Substitutions in a minibinder against ureidoglycolate hydrolase

The target is ureidoglycolate hydrolase: MSDATRELEALDIDKENFAPFGQVISPTGDGKHFDETDAQLVLDKGIPRFYIMRLERRGMAFGRIVHHAKVTQCLGSTQGQPWYMAVAKSDVETPSEENMQAFRIPPGVYIKLHCGTWHAGPLFDTPDQLDFANLELSDTNEVDFNCFDFEEEYSIKA

The starting minibinder is: SLFEFYQELLDELRDRFKEILKGVLSKEQRKEIMRRRNEFPEKMHEEVSEFYEENGGGKNATEEDLEEFIEELREKMKEFVEEVREEVQ

A model of the two together, with the target as the first chain:
């Protein structure tokens, strides 16, 4: 086995290809009735926290993937650059190349992760810094940080 | 903060396991070592959660309390690493 970084090809995110992992949050008319096409949020297991998460560029590689069981985390950026995330379904016990999928998410598109969806990111190779709207719970990082470390890094191929 | 120290601890665990993985090992041995490595965060999760909750969501912990807790976790991590090292031999 080579020690080379393994690659995951990113798909352009859409509602159909992201459905196993979460939901894409897209603009609707003000009068649209709530239904299943809206992001279905779970926020009642704690105090909701909505803040702007500033991330420095770390590139397209990751060696750790995490999931949150108590919340449907929502993320998005409007700063004119796409960003990336690798995900795996919540019922995956051991994340691996066979069950992970990477996505390219354009600016202005927000996502909701199903409770338990494994995710690595947001990742980006440009610019030096991006701000992300981040909805989770006040204690997600302290009590709901469930992680898995890979022996070798994966790299998302844009 | 508690989360920052926890992440540093996980990074230290990773580095210590890299030393174990430098040995002459089969592909299957490497997979088992990584399976064992990923057991530690599962064991810690409840302890970190308990510390957080017992300290009013982190509001009541002194810096000294936090440092003491993290050192306890680090010692447990070191014991775990040694346990795995011996099993690989």

Every structure and binding outcome here is predicted from a computer model of the interface, not measured.

What happens with Gln7Leu, in the binder's first helix, where the glutamine only grazes the target's Arg64 and Phe145? The modelled interface improves. Leucine settles against Phe145, and the binder's His45 gains a hydrogen bond to the backbone of the target's Asn141. A nonpolar side chain probably suits the aromatic ring better than an amide does. This mutant becomes the reference, the design against which the next is compared.

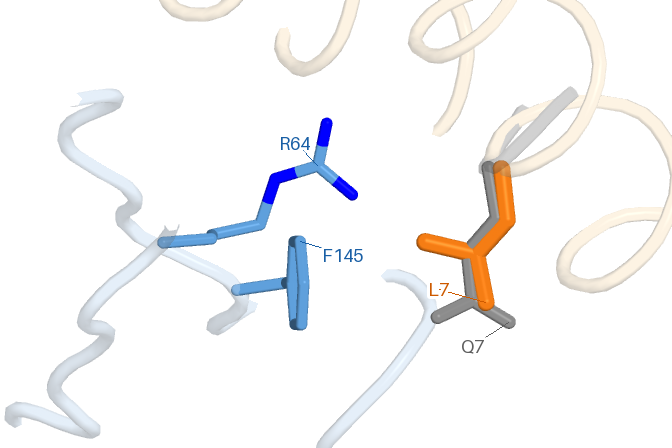
Gln7Leu beside the target's Arg64 and Phe145, with the old side chain in gray, the new one in orange and target residues in blue. In every panel, a dashed line is a polar contact in that particular model; the text counts only contacts that most of the models share.

In the second helix, Asn38 rests on the target's Phe148 and hydrogen bonds to the backbone of Asp149, so how does Asn38Asp fare? It is a far poorer predicted binder, with no reliable placement on the target. Aspartate keeps the shape but loses the amide's hydrogen bond donor, and its negative charge is probably unwelcome so near the target's Asp149.

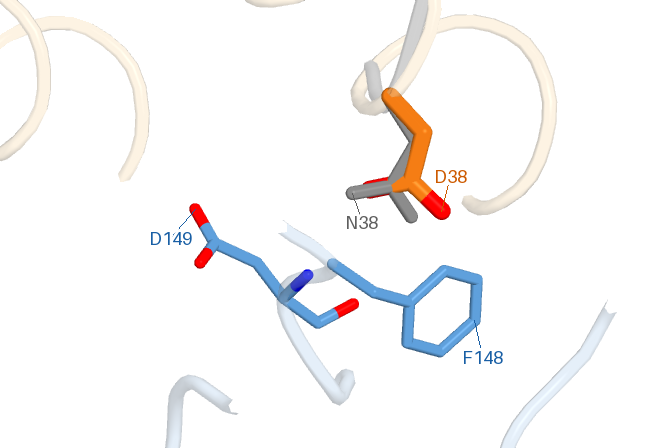
Asn38Asp, overlaid on the reference pose, with the target's Phe148 and Asp149.

What about Arg30Glu, which replaces a second-helix arginine that forms a salt bridge with the target's Glu151? The modelled interaction gets much weaker. Two negative charges now face each other, and the binder's Arg14 takes over from Arg37 in pairing with the target's Asp149. Turning an attraction into a repulsion is the likely cause.

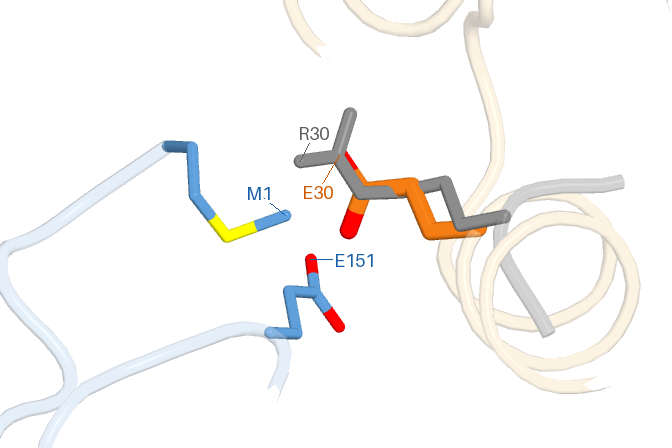
Arg30Glu with the target's Met1 and Glu151.

Phe3, in the first helix, lies against the target's Asn141 and Phe145, while Arg30 pairs with its Glu151; what does Phe3Tyr/Arg30Gln do? The modelled interface deteriorates sharply, and the model cannot place the mutant with confidence. Either the added hydroxyl or the lost charge could be responsible, and this pair cannot tell us which.

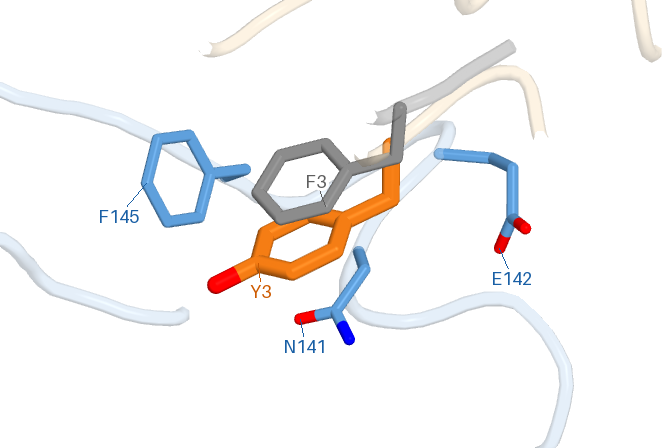
Phe3Tyr with the target's Asn141, Glu142 and Phe145.

How does Phe3Met do by itself, putting a flexible nonpolar chain where the ring meets the target's Asn141 and Phe145? Predicted binding is far weaker, again without a dependable pose. Since nothing else changes, being hydrophobic is evidently not enough here, and the flat, rigid ring probably matters.

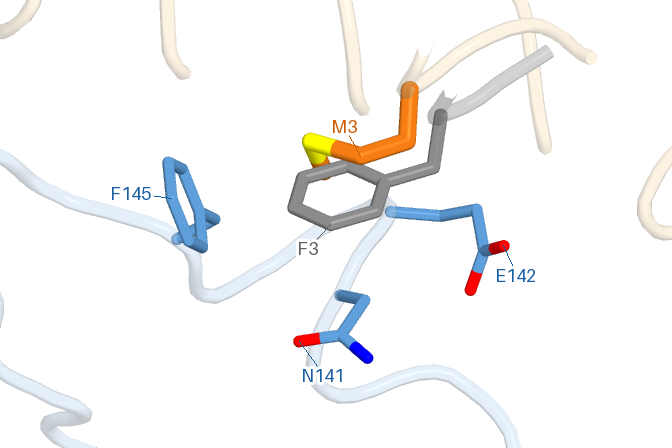
Phe3Met with the target's Asn141, Glu142 and Phe145.

Now consider the second helix, where His45 hydrogen bonds to the backbone of the target's Asn141 and Glu142 and touches Glu142, Val143 and Phe145. The binder's Ser49 also bonds to the Glu142 backbone and leans on Val143. What follows from His45Gln/Ser49Ala? The modelled interaction gets stronger. Gln45 bonds to the backbone of Glu142 and Phe145 and lies against Phe145, while Ala49 keeps the Val143 contact. A flexible amide may fit this exposed backbone well, and a methyl group suits valine, though the credit cannot be divided. Both substitutions enter the reference.

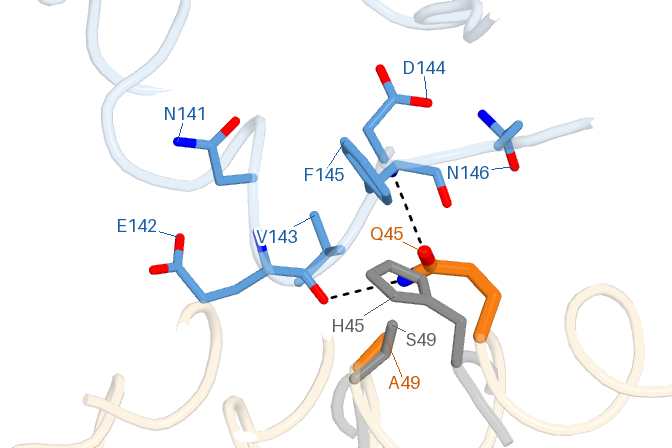
His45Gln/Ser49Ala along the target's Asn141, Glu142, Val143, Asp144, Phe145 and Asn146.

What of Phe3Ser/Arg30Lys, which alters both the ring beside the target's Asn141 and Phe145 and the arginine paired with its Glu151? This mutant is a much poorer predicted binder. Ser3 hydrogen bonds to the target's Glu142 but does not reach Phe145, and Lys30, although positive, hardly meets Glu151. The lost ring contact and the lost salt bridge could each contribute.

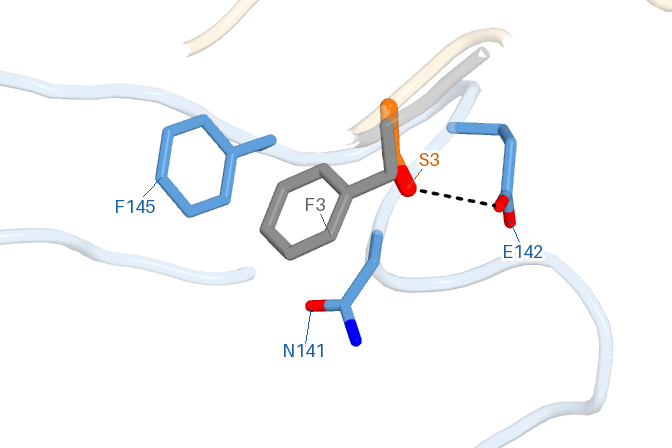
Phe3Ser with the target's Asn141, Glu142 and Phe145.

Asp11, in the first helix, makes a salt bridge with the target's Arg64, so what does Asp11Asn bring? The modelled interface holds about level. Asparagine hydrogen bonds to the same arginine, which suggests that a neutral polar partner is sufficient here. The reference keeps Asp11.

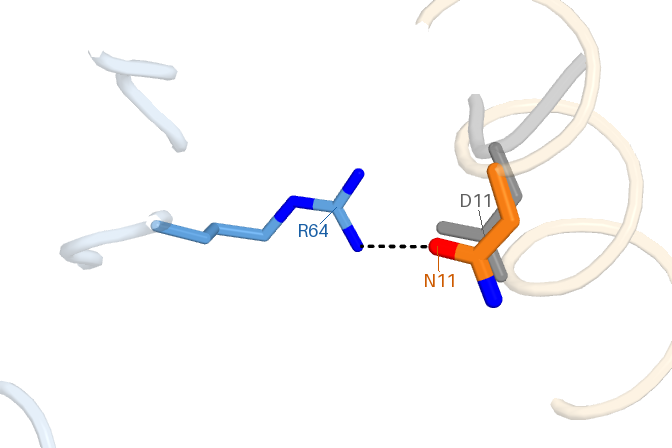
Asp11Asn with the target's Arg64.

How does Arg30Gln/Tyr52Phe behave, given that Arg30 pairs with the target's Glu151 and Tyr52, further along the second helix, covers its Asp139, Glu142 and Val143? The modelled interaction gets far weaker. Gln30 finds no lasting partner, Phe52 keeps Asp139 and Glu142 but leaves Val143, and the binder's Arg37 loses its salt bridge to the target's Asp149. Losing Arg30 is a plausible cause, as in the earlier mutants, but the missing hydroxyl cannot be cleared.

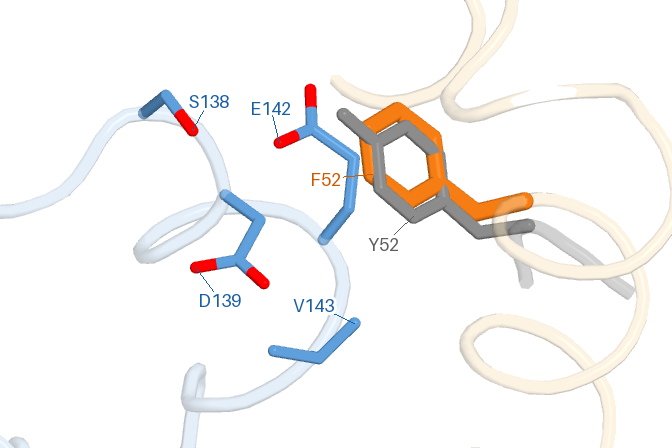
Tyr52Phe with the target's Ser138, Asp139, Glu142 and Val143.

Pro41 sits in the middle of the second helix, touching the target's Cys147; what happens with Pro41Leu? The result is a better predicted binder. Leucine lies against the target's Asp149, the backbone of the binder's Leu10 gains a hydrogen bond to the target's Arg64, and Arg30 draws closer around the target's Glu151. Meanwhile Gln45 gives up its bond to the target's Phe145 backbone. Proline tends to distort a helix, so removing it may let the binder seat itself better. Leu41 joins the reference.

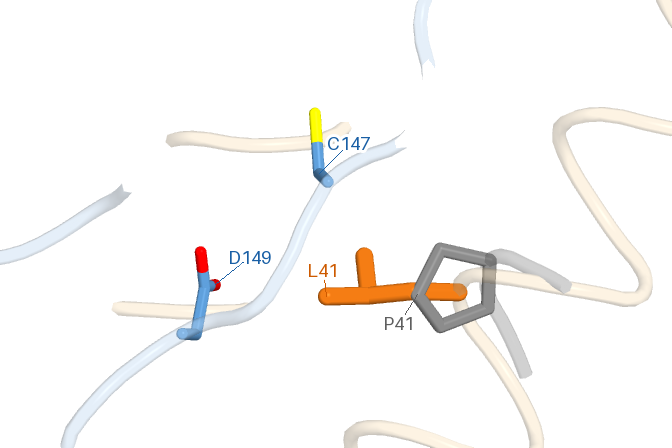
Pro41Leu with the target's Cys147 and Asp149.

What does Glu8Asp do, shortening a first-helix side chain that has no persistent contact with the target? Predicted binding is essentially unchanged. Aspartate keeps the charge and likewise stays clear of the target, and the reference stands.

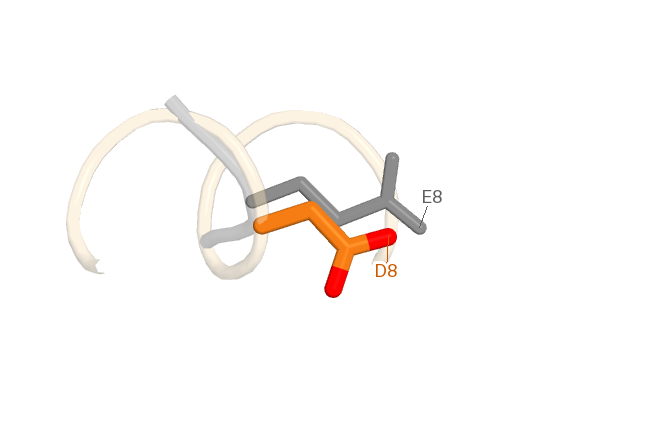
Glu8Asp, with no target residue near enough to show.

Gln45 now hydrogen bonds to the backbone of the target's Glu142 and rests on Phe145, so how does Gln45Lys fare? The modelled interface deteriorates greatly. Lysine still touches Phe145 and bonds to the target's Asn146, but the bond to Glu142 is gone. The new partner apparently cannot replace that backbone anchor, even with a positive charge on this acidic surface.

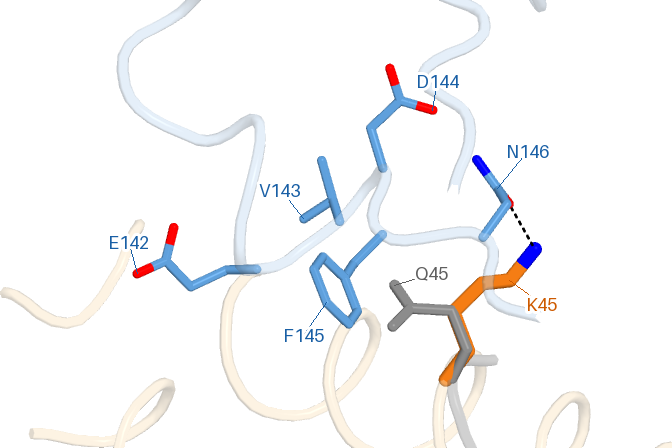
Gln45Lys with the target's Glu142, Val143, Asp144, Phe145 and Asn146.

Near the binder's amino terminus, Leu2 just brushes the target's Glu142; what comes of Leu2Tyr? The modelled interaction stays much the same. Tyrosine lies more fully against Glu142, while the binder's Tyr52 loses touch with the target's Asp139. Gains and losses at this edge may simply cancel, and the substitution is not kept.

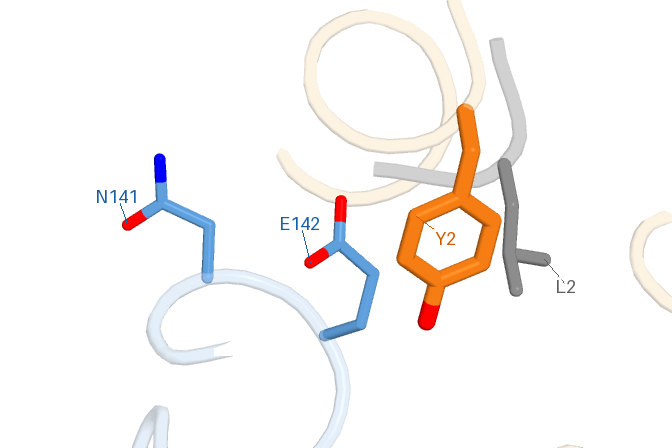
Leu2Tyr with the target's Asn141 and Glu142.

What about Glu53Arg, which reverses the charge of a second-helix residue lying against the target's Val143? It is neither a better nor a poorer predicted binder. Arginine keeps the Val143 contact and comes near the target's positively charged Lys70 at no evident cost. The contact probably relies on the hydrocarbon stem that both side chains have. Glu53 stays.

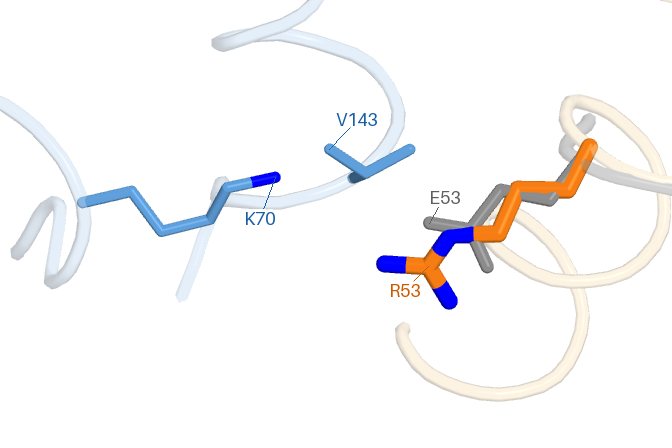
Glu53Arg with the target's Lys70 and Val143.

How does Gln45Ile do, with a branched nonpolar side chain replacing the amide that meets the target's Glu142 backbone and Phe145? The modelled interaction gets much weaker. Isoleucine retains the Phe145 contact but cannot hydrogen bond through its side chain, and the binder's Leu10 loses its backbone bond to the target's Arg64. Histidine and glutamine both bond to the Glu142 backbone, while lysine and isoleucine do not, so that bond is probably what this position supplies.

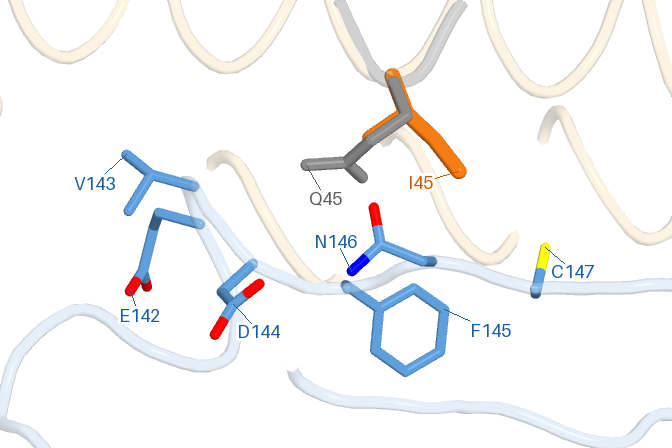
Gln45Ile with the target's Glu142, Val143, Asp144, Phe145, Asn146 and Cys147.

Also in the second helix, Met34 spans the target's Asp149, Phe150 and Glu151, and Arg37 forms a salt bridge with Asp149 while lying near the target's like-charged Arg64. What is the effect of Met34Phe/Arg37Met? The modelled interface deteriorates markedly. Phe34 keeps only Phe150 and Glu151, and Met37 scarcely reaches Asp149, which pairs with the binder's Arg14 instead. Losing the original salt bridge may outweigh any relief from repulsion, although the bulkier ring could also be at fault.

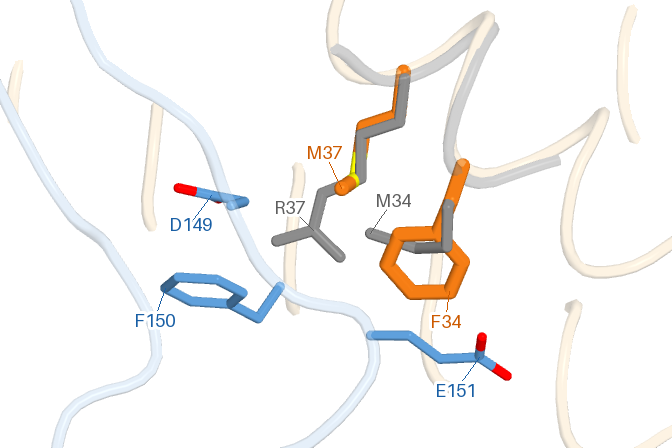
Met34Phe/Arg37Met with the target's Asp149, Phe150 and Glu151.

What does Glu72Met do in the third helix, where the glutamate makes no regular contact with the target? The modelled interface is about as good as before. Methionine also stays away from the target, presumably leaving the interface undisturbed, and it is not adopted.

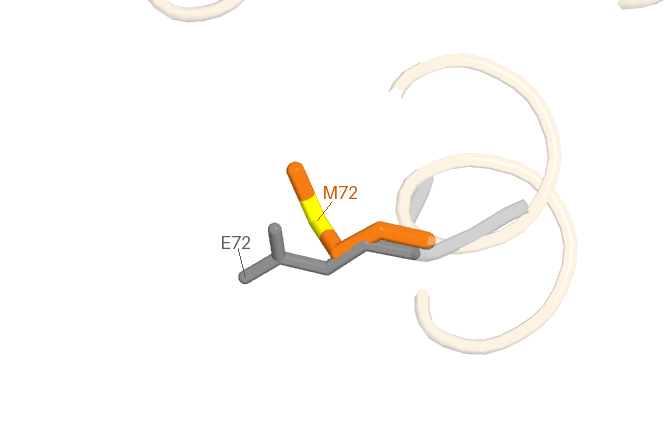
Glu72Met, with no target residue within drawing range.

In the first helix, Leu7 lies against the target's Phe145 and Leu13 has no stable target contact, so how does Leu7Met/Leu13Ile compare? Predicted binding shows little change. Met7 keeps the Phe145 contact, and Ile13 stays off the interface. Position 7 thus seems to accept either nonpolar chain, and the reference is retained.

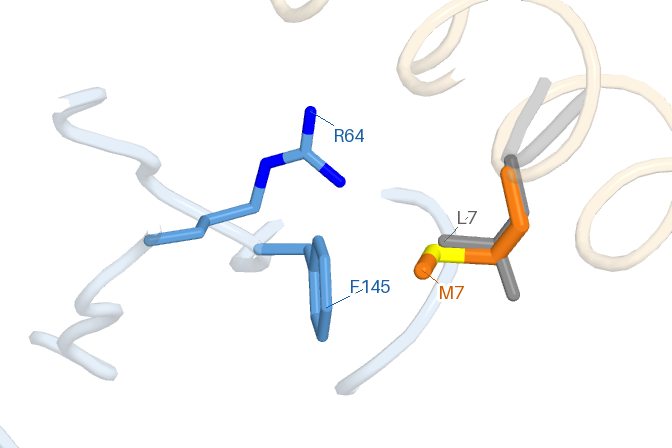
Leu7Met with the target's Arg64 and Phe145.

The best design overall carries Gln7Leu/Pro41Leu/His45Gln/Ser49Ala. It is a far better predicted binder than the starting design, and its interface is modelled with confidence. Its sequence is: SLFEFYLELLDELRDRFKEILKGVLSKEQRKEIMRRRNEFLEKMQEEVAEFYEENGGGKNATEEDLEEFIEELREKMKEFVEEVREEVQ

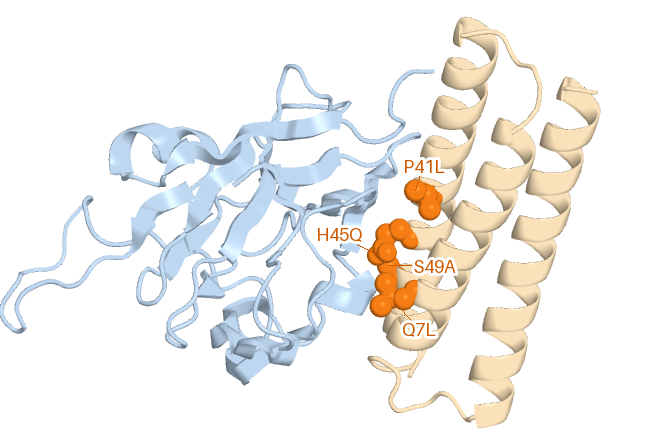
The final complex, with the target in pale blue, the binder in pale orange and the side chains that differ from the start as orange spheres.

What, then, does this target want from a binder? Around the target's Phe145, the predictions favor phenylalanine at binder position 3 and a nonpolar chain, leucine or methionine, at 7. Along the target's exposed backbone, they favor side-chain amides, with Gln45 bonding to Glu142 and Asn38 to Asp149. They prefer leucine to proline at 41. The binder's Ala49 and Tyr52 cover the target's Val143, and its Met34 lies across Asp149 to Glu151, though none of these three was changed alone.

For the target's acidic Glu151 and Asp149, the predictions favor arginines at binder positions 30 and 37, with firmer evidence for 30. Opposite the target's Arg64, position 11 can be aspartate or asparagine, while positions 2, 8, 13, 53 and 72 tolerate the substitutions tried. The predictions argue against a negative charge at 30 or 38, against giving up the phenylalanine at 3, and against a residue at 45 that loses the hydrogen bond to the target's Glu142 backbone.